A minibinder against a Lactiplantibacillus HicB antitoxin

The starting design is a minibinder of 63 residues that rests its second and third helices against a HicB family antitoxin from a type II toxin-antitoxin system of Lactiplantibacillus. All structures and binding outcomes described here are computed predictions, not measurements.

Target sequence: MKHDLAIYPAIFEPTDGLIMVSFPDVPAVHTFGDNDVEATLMATDALALALYGESRPKPSAVADVQLKANQYLVMITVDMDEARRKITRPTVRKNVTIPADLEILARKQGLNFSEVLTKALRTQLHA

Starting binder sequence: QEDLEGLSLEELRELFEEFVRRIPSEDIRDYVENAFRQASRHKEQARRILEALERYLERERAQ

A model of the two together, with the target as the first chain:
Amino acid sequence: MKHDLAIYPAIFEPTDGLIMVSFPDVPAVHTFGDNDVEATLMATDALALALYGESRPKPSAVADVQLKANQYLVMITVDMDEARRKITRPTVRKNVTIPADLEILARKQGLNFSEVLTKALRTQLHA
Amino acid sequence: QEDLEGLSLEELRELFEEFVRRIPSEDIRDYVENAFRQASRHKEQARRILEALERYLERERAQ
């Protein structure tokens, strides 16, 4: 099975201890990191979000990308199959038992049990 | 480093505004604000931006 890869040149520009990232072919995408590795991870995520569900522009050839003296080029690869899984946030079904009085009260208030449980778990897990 | 995973998008935005005021360069502030605007619909991306800013501000203070 063939992976759906999106590959675009990114311009990295170190500035005052940050690395600024832009894409000549996706000009709406701007991000940064505090080192090459983080900037690459941020660039990958930002590109994935920008391309998700959109028509994709043609990537510029490396030779056509103009760089200033303090800039360098990094080719960013996104596995769009993997990005779709991250963006759509897979969920799991869990059966739970709760006190009947709470169930009645929650139903009367129209509470969404999944939302309440998710919020409580994030708070307890610091997630 | 703060634990940012439990925060809502609105709480992350409030922290971002606090952190951005501490960036000394106006050009860097403008760039970072633009990056956060693009990320603000996506909580994980916004959190990563704040983590990078926190590390950056710690290094700036140590100098």

Along the binder's helix 2, Ile28 and Tyr31 cover target Met20, and Gln38 hydrogen bonds to the backbone of target Ala28 and His30. Binder Val32, Ala35, Ile49 and Leu53 gather around target Phe32. On helix 3, Tyr56 lies against target Leu18, while Arg48, Arg55 and Arg59 engage the target's acidic Asp45, Glu38 and Asp34. This design is the running best at the outset.

With D3H, predicted binding stays about where it is. Binder position 3 lies in a loop, where neither aspartate nor histidine keeps any contact with the target. The edit is not carried forward.

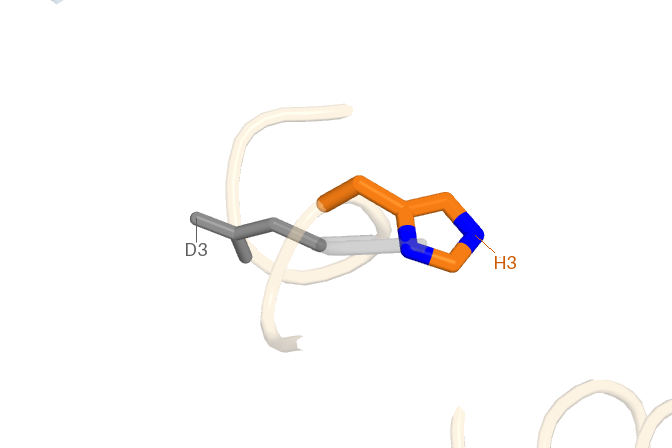
D3H, with the old binder laid onto the new pose, the old side chain gray and the new one orange; target residues, blue in close-ups, are too distant to appear here. Here and below, any dashes link polar atoms that lie close in one sampled model; the description keeps to bonds found in a majority of the models.

The D27E/Y31W/A52R mutant is predicted to bind more strongly than the running best. On helix 2, Trp31 keeps the tyrosine's contacts with target Met20 and His30 and its hydrogen bond to the Thr31 backbone, and trades a bond to Val21 for packing against Val21 and Ser22. On helix 3, where Ala52 hardly reaches the target, Arg52 lies across target Phe32 and Met42 and pairs with Glu38. Binder Glu27 comes near the like charge of target Glu13. The two larger side chains plausibly outweigh that repulsion, though this mutant cannot apportion the credit. All three edits are kept.

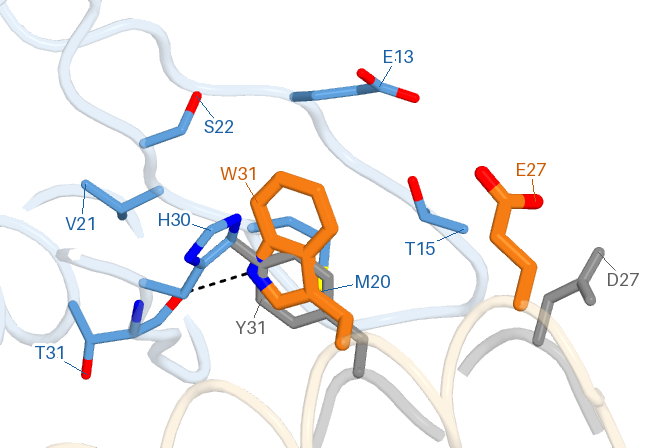
Y31W and D27E beside target Glu13, Thr15, Met20, Val21, Ser22, His30 and Thr31.

For E5A/Q45E/R48H, computed affinity is lower than that of the running best. Binder Gln45 and Arg48, on helix 3, both meet target Asp45. Glu45 now sets a negative charge beside that acid, and His48 loses both the salt bridge to it and the packing against target Met42. Ala5, in a binder loop, only grazes target Glu115. A poorer charge match is the likely cause.

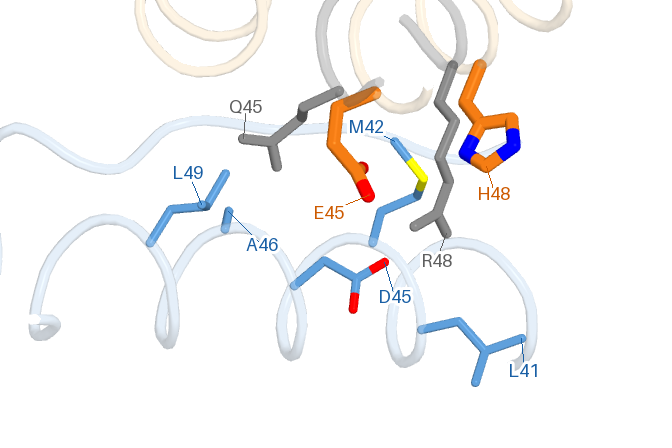
Q45E and R48H with target Leu41, Met42, Asp45, Ala46 and Leu49.

When W31L is introduced, the modelled complex is weaker. Leucine holds on to target Met20 alone, giving up Val21, Ser22, His30 and the hydrogen bond to the Thr31 backbone. Hydrophobicity seems insufficient here, since the indole also offers a broad face and a hydrogen bond donor. Trp31 stays.

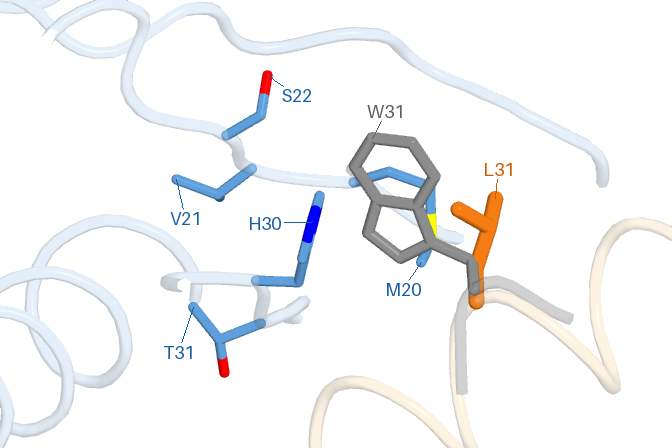
W31L against target Met20, Val21, Ser22, His30 and Thr31.

With G6M, expected binding is essentially unchanged. Neither glycine nor methionine at this binder loop position makes lasting contact with the target, and the running best keeps its glycine.

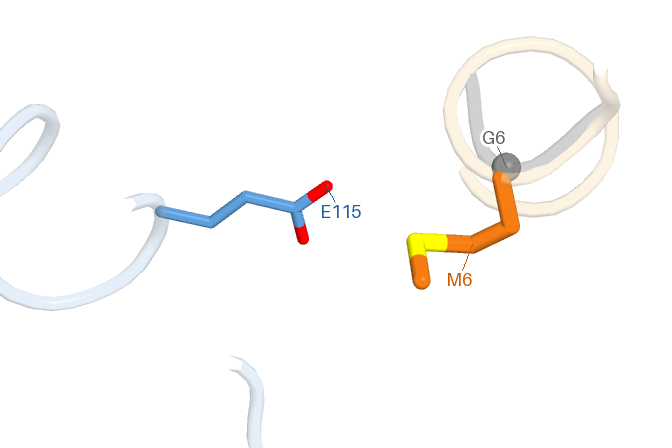
G6M shown with target Glu115.

The E5D/I49W/Y56V mutant is predicted to bind far more weakly than the running best. It cannot be placed reliably on the target, so its contacts are unknown. Before the edits, binder Ile49 touches target Phe32, Tyr56 touches target Leu18, and Glu5 has no steady partner. Crowding by the tryptophan or loss of the tyrosine ring could each be responsible.

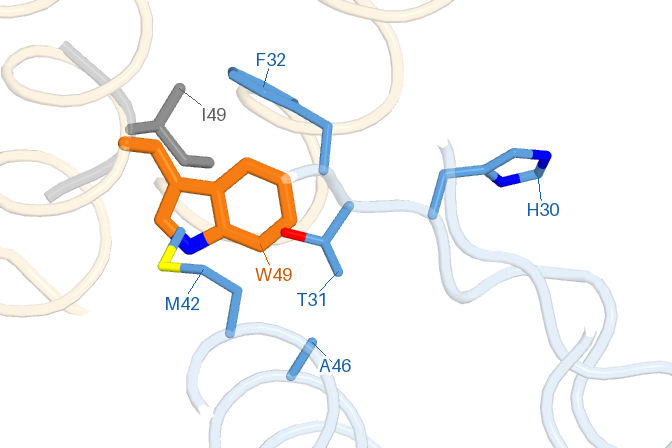
I49W, laid onto the earlier design's pose, with target His30, Thr31, Phe32, Met42 and Ala46.

For R48K, computed affinity rises above that of the running best. Like the arginine, binder Lys48 packs against target Met42 and forms a salt bridge with Asp45. Its one new neighbor is the similarly charged target Lys86, so the contacts do not explain the gain. The edit is carried forward.

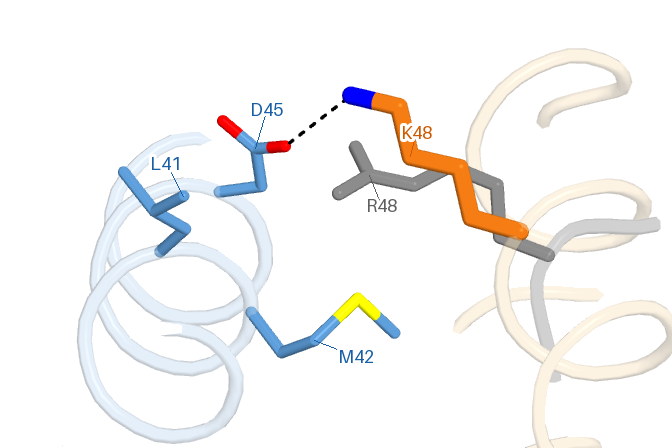
R48K beside target Leu41, Met42 and Asp45.

When Y56L is introduced, the predicted complex is much weaker. Binder Leu56 still touches target Leu18, and binder Glu60 is no longer near the like charge of target Asp16, neither of which suggests a penalty. One inference is that the flat tyrosine ring fits this edge of the site in a way that a branched chain cannot.

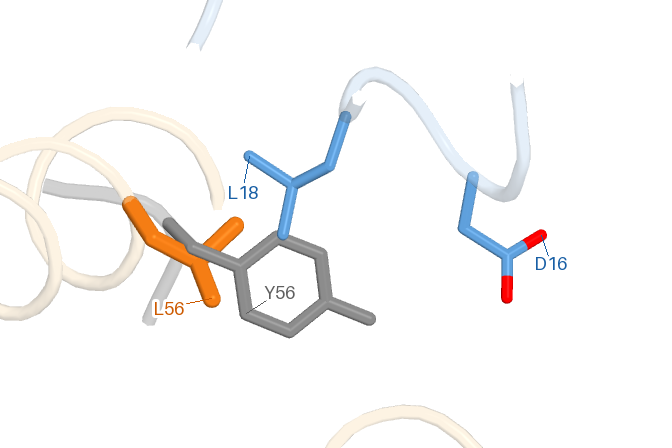
Y56L with target Asp16 and Leu18.

With E27S/Y56R, predicted binding goes down. Binder Ser27 removes the repulsion with target Glu13, and Arg56 keeps contact with target Leu18 while bonding to the Asp16 backbone. Binder Ser25 also gains a hydrogen bond to that aspartate. These changes look favorable, which suggests that they fail to repay the loss of the aromatic ring, although the two edits are not separated.

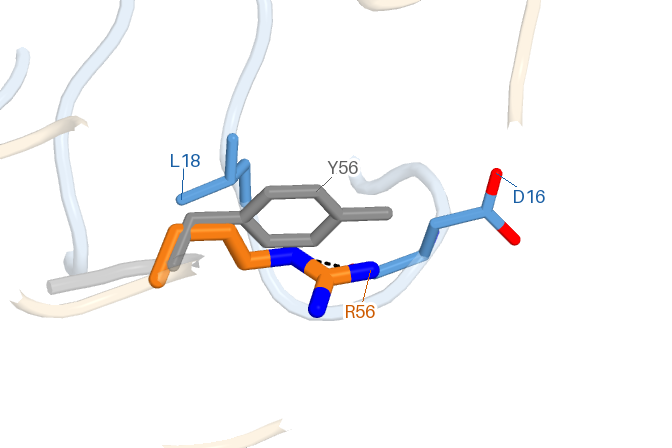
Y56R with target Asp16 and Leu18.

The R52F/R55L mutant is expected to bind much more weakly than the running best. Binder Phe52 spreads over target Phe32, Gly33, Asp34, Glu38 and Met42 but cannot form the arginine's salt bridge to Glu38. Binder Leu55 loses the bridge to target Asp34 and scarcely reaches it. Covering carboxylates with hydrocarbon while removing their partners probably costs more than the added packing returns.

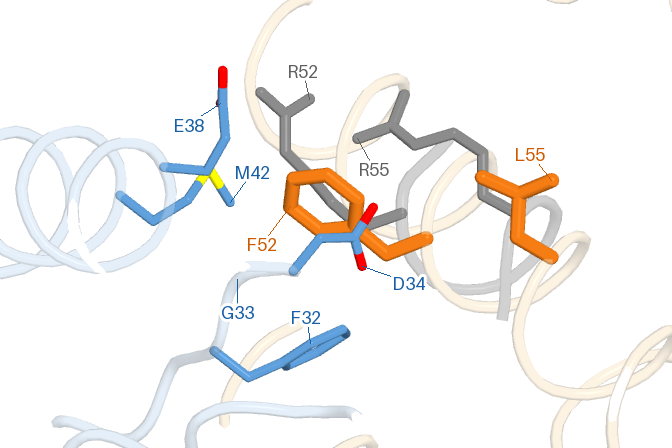
R52F and R55L with target Phe32, Gly33, Asp34, Glu38 and Met42.

For R59I, modelled affinity falls below that of the running best. Binder Arg59 reaches from helix 3 to two target loops, bonding to the Gly17 backbone and pairing with Asp34. Isoleucine, short and uncharged, makes no stable contact, which likely accounts for the loss.

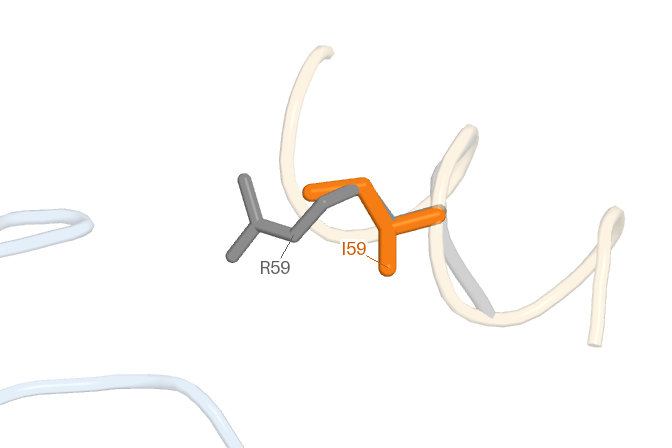
R59I, with the old binder laid onto the new pose and no target residue near enough to draw.

When G6D/Y56N is introduced, the computed complex is far weaker. Binder position 6 remains out of contact. Asn56 touches target Leu18 and bonds to the Gly17 backbone, but a small amide appears to be a poor substitute for tyrosine. An effect of the added loop charge cannot be excluded.

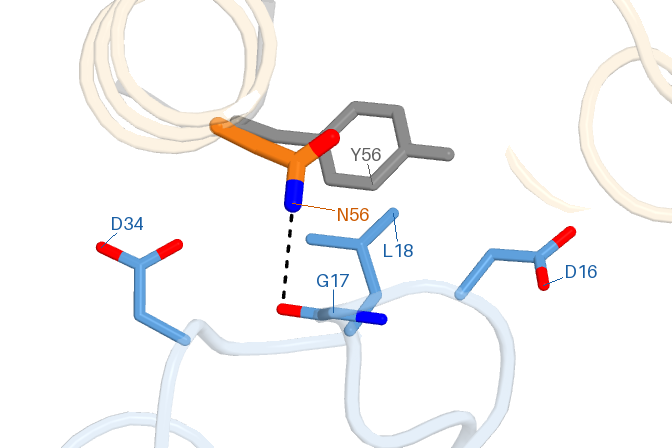
Y56N, with the old binder laid onto the new pose, near target Asp16, Gly17, Leu18 and Asp34.

With E5D/Q38M/Y56Q, predicted binding drops steeply. Binder Gln38 only skims target Ala28, Val29, Ala46 and Ala50 in the running best, whereas Met38 settles against Ala50. Binder Gln56 retains target Leu18 and bonds to the Asp16 backbone, and binder Asp5 has no steady contact. The drop agrees with the other replacements of Tyr56, so it says little about methionine at position 38.

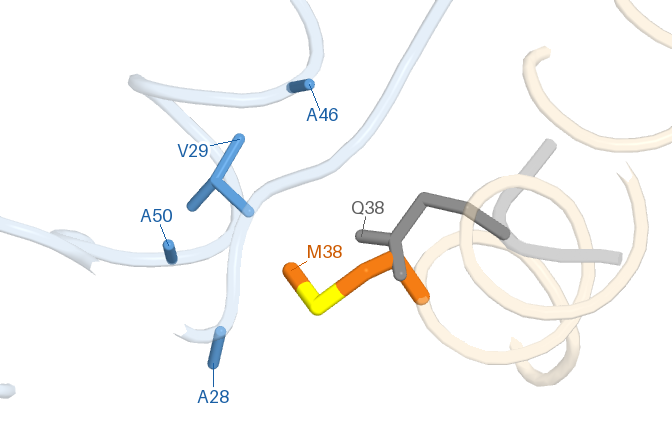
Q38M among target Ala28, Val29, Ala46 and Ala50.

The E27M/L53V/R55S mutant is predicted to bind more weakly than the running best. Binder Met27 exchanges the repulsion with target Glu13 for packing against Thr15, and binder Val53 meets target Phe32 more fully than the leucine does. Ser55 gives up the salt bridge to target Asp34, although binder Arg52 gains one. The missing positive charge may be the cost, but no edit is isolated.

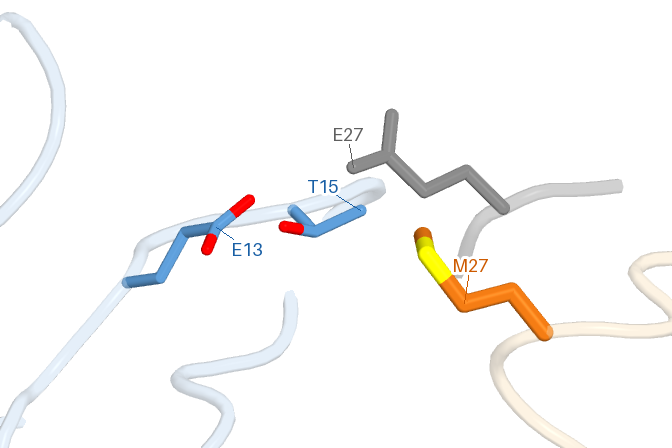
E27M beside target Glu13 and Thr15.

For I28V/Q38F, predicted affinity is far above that of the running best. In place of the loosely held glutamine, binder Phe38 packs against target Val29, Ala46, Leu49 and Ala50, a nonpolar patch well suited to an aromatic ring. Earlier on helix 2, Val28 keeps target Asp16 and trades Thr15 for Met20. Binder His42 also gains contact with target Ile87, and binder Gln45 packs against target Asp45 and bonds to its backbone. Filling the patch is a plausible explanation, though the valine may contribute. Both edits enter the running best.

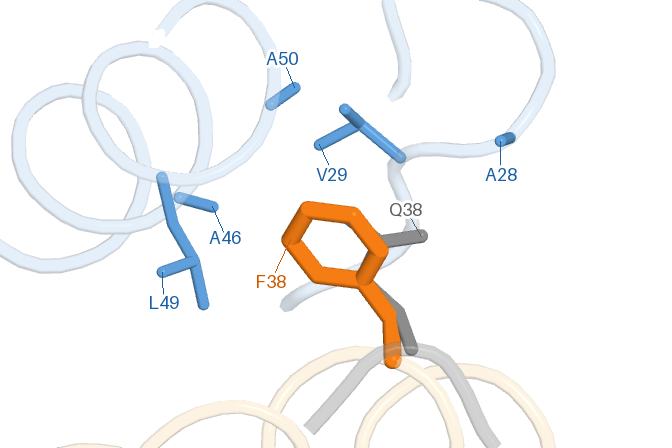
Q38F among target Ala28, Val29, Ala46, Leu49 and Ala50.

When N34L/L53S is introduced, the modelled complex loosens. Binder Leu34 lies against target His30 as the asparagine does, and position 53 only brushes target Phe32 either way, so the direct contacts explain little. Elsewhere, binder His42 loses target Ile87 and binder Glu27 approaches the like charge of target Asp16, hinting at a shift in how the binder sits.

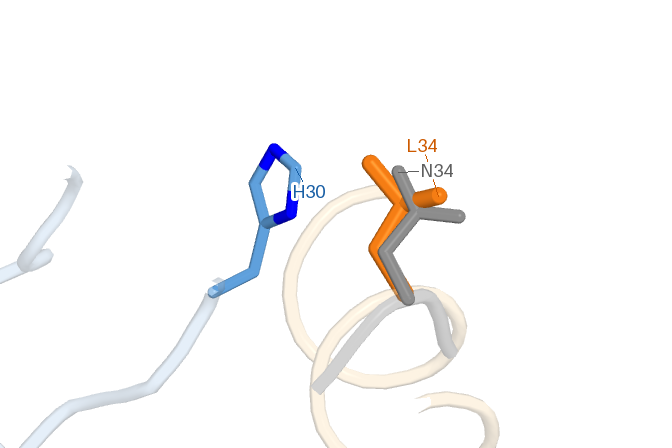
N34L against target His30.

With F38L/L53W/R55E, computed binding falls sharply, and no dependable arrangement of the complex emerges. The edits take the binder's ring away from the nonpolar patch, add bulk near target Phe32 and reverse a charge that faces target Asp34. Any of these could contribute, and none is kept.

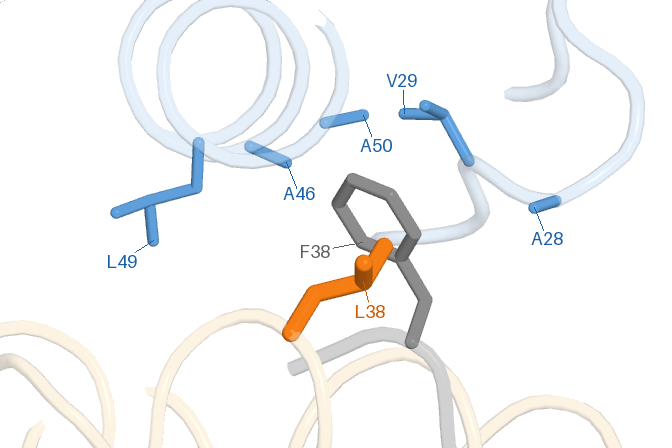
F38L with target Ala28, Val29, Ala46, Leu49 and Ala50.

The R55K mutant is expected to bind about as well as the running best. Binder Lys55 preserves the salt bridge with target Asp34 and also packs against it, suggesting that either positive side chain serves. Arg55 is retained.

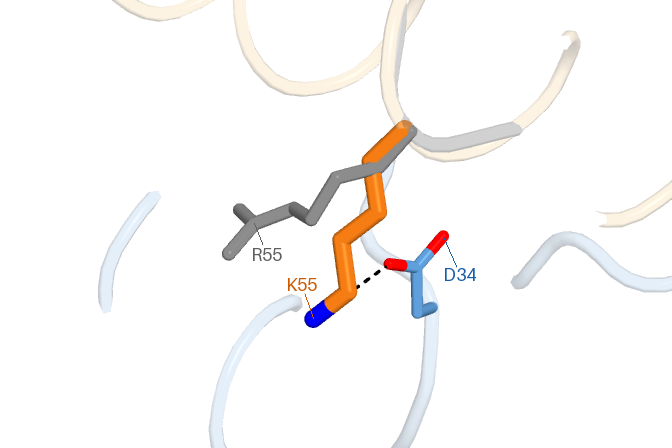
R55K, with the old binder laid onto the new pose, beside target Asp34.

The best design overall carries D27E/I28V/Y31W/Q38F/R48K/A52R. It is predicted to bind far better than the starting design, and its interface is modelled with confidence.

Final binder sequence: QEDLEGLSLEELRELFEEFVRRIPSEEVRDWVENAFRFASRHKEQARKILERLERYLERERAQ

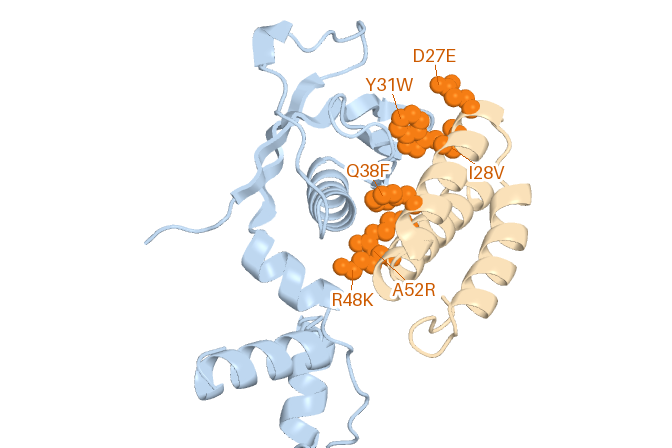
The final complex, with the target pale blue, the binder pale orange and the side chains that differ from the start as orange spheres.

On the binder's helix 2, the predictions favor two aromatic side chains. Trp31 covers target Met20, Val21, Ser22 and His30 and bonds to the Thr31 backbone. Phe38, which arrives together with Val28, occupies the patch formed by target Val29, Ala46, Leu49 and Ala50. Binder Val32, Ala35 and Ile49 provide a nonpolar seat for target Phe32.

On helix 3, they favor tyrosine at position 56 against target Leu18, together with a row of long, positive side chains: lysine at 48 for target Asp45, arginine at 52 for target Glu38, and arginine at 59 with either arginine or lysine at 55 for target Asp34. Edits at binder loop positions 3 and 6 make little predicted difference on their own. What the predictions disfavor is replacing Trp31 or Tyr56 with a nonaromatic residue, placing an acid opposite the target's acids, or giving up the positive charges of helix 3, even in exchange for more packing.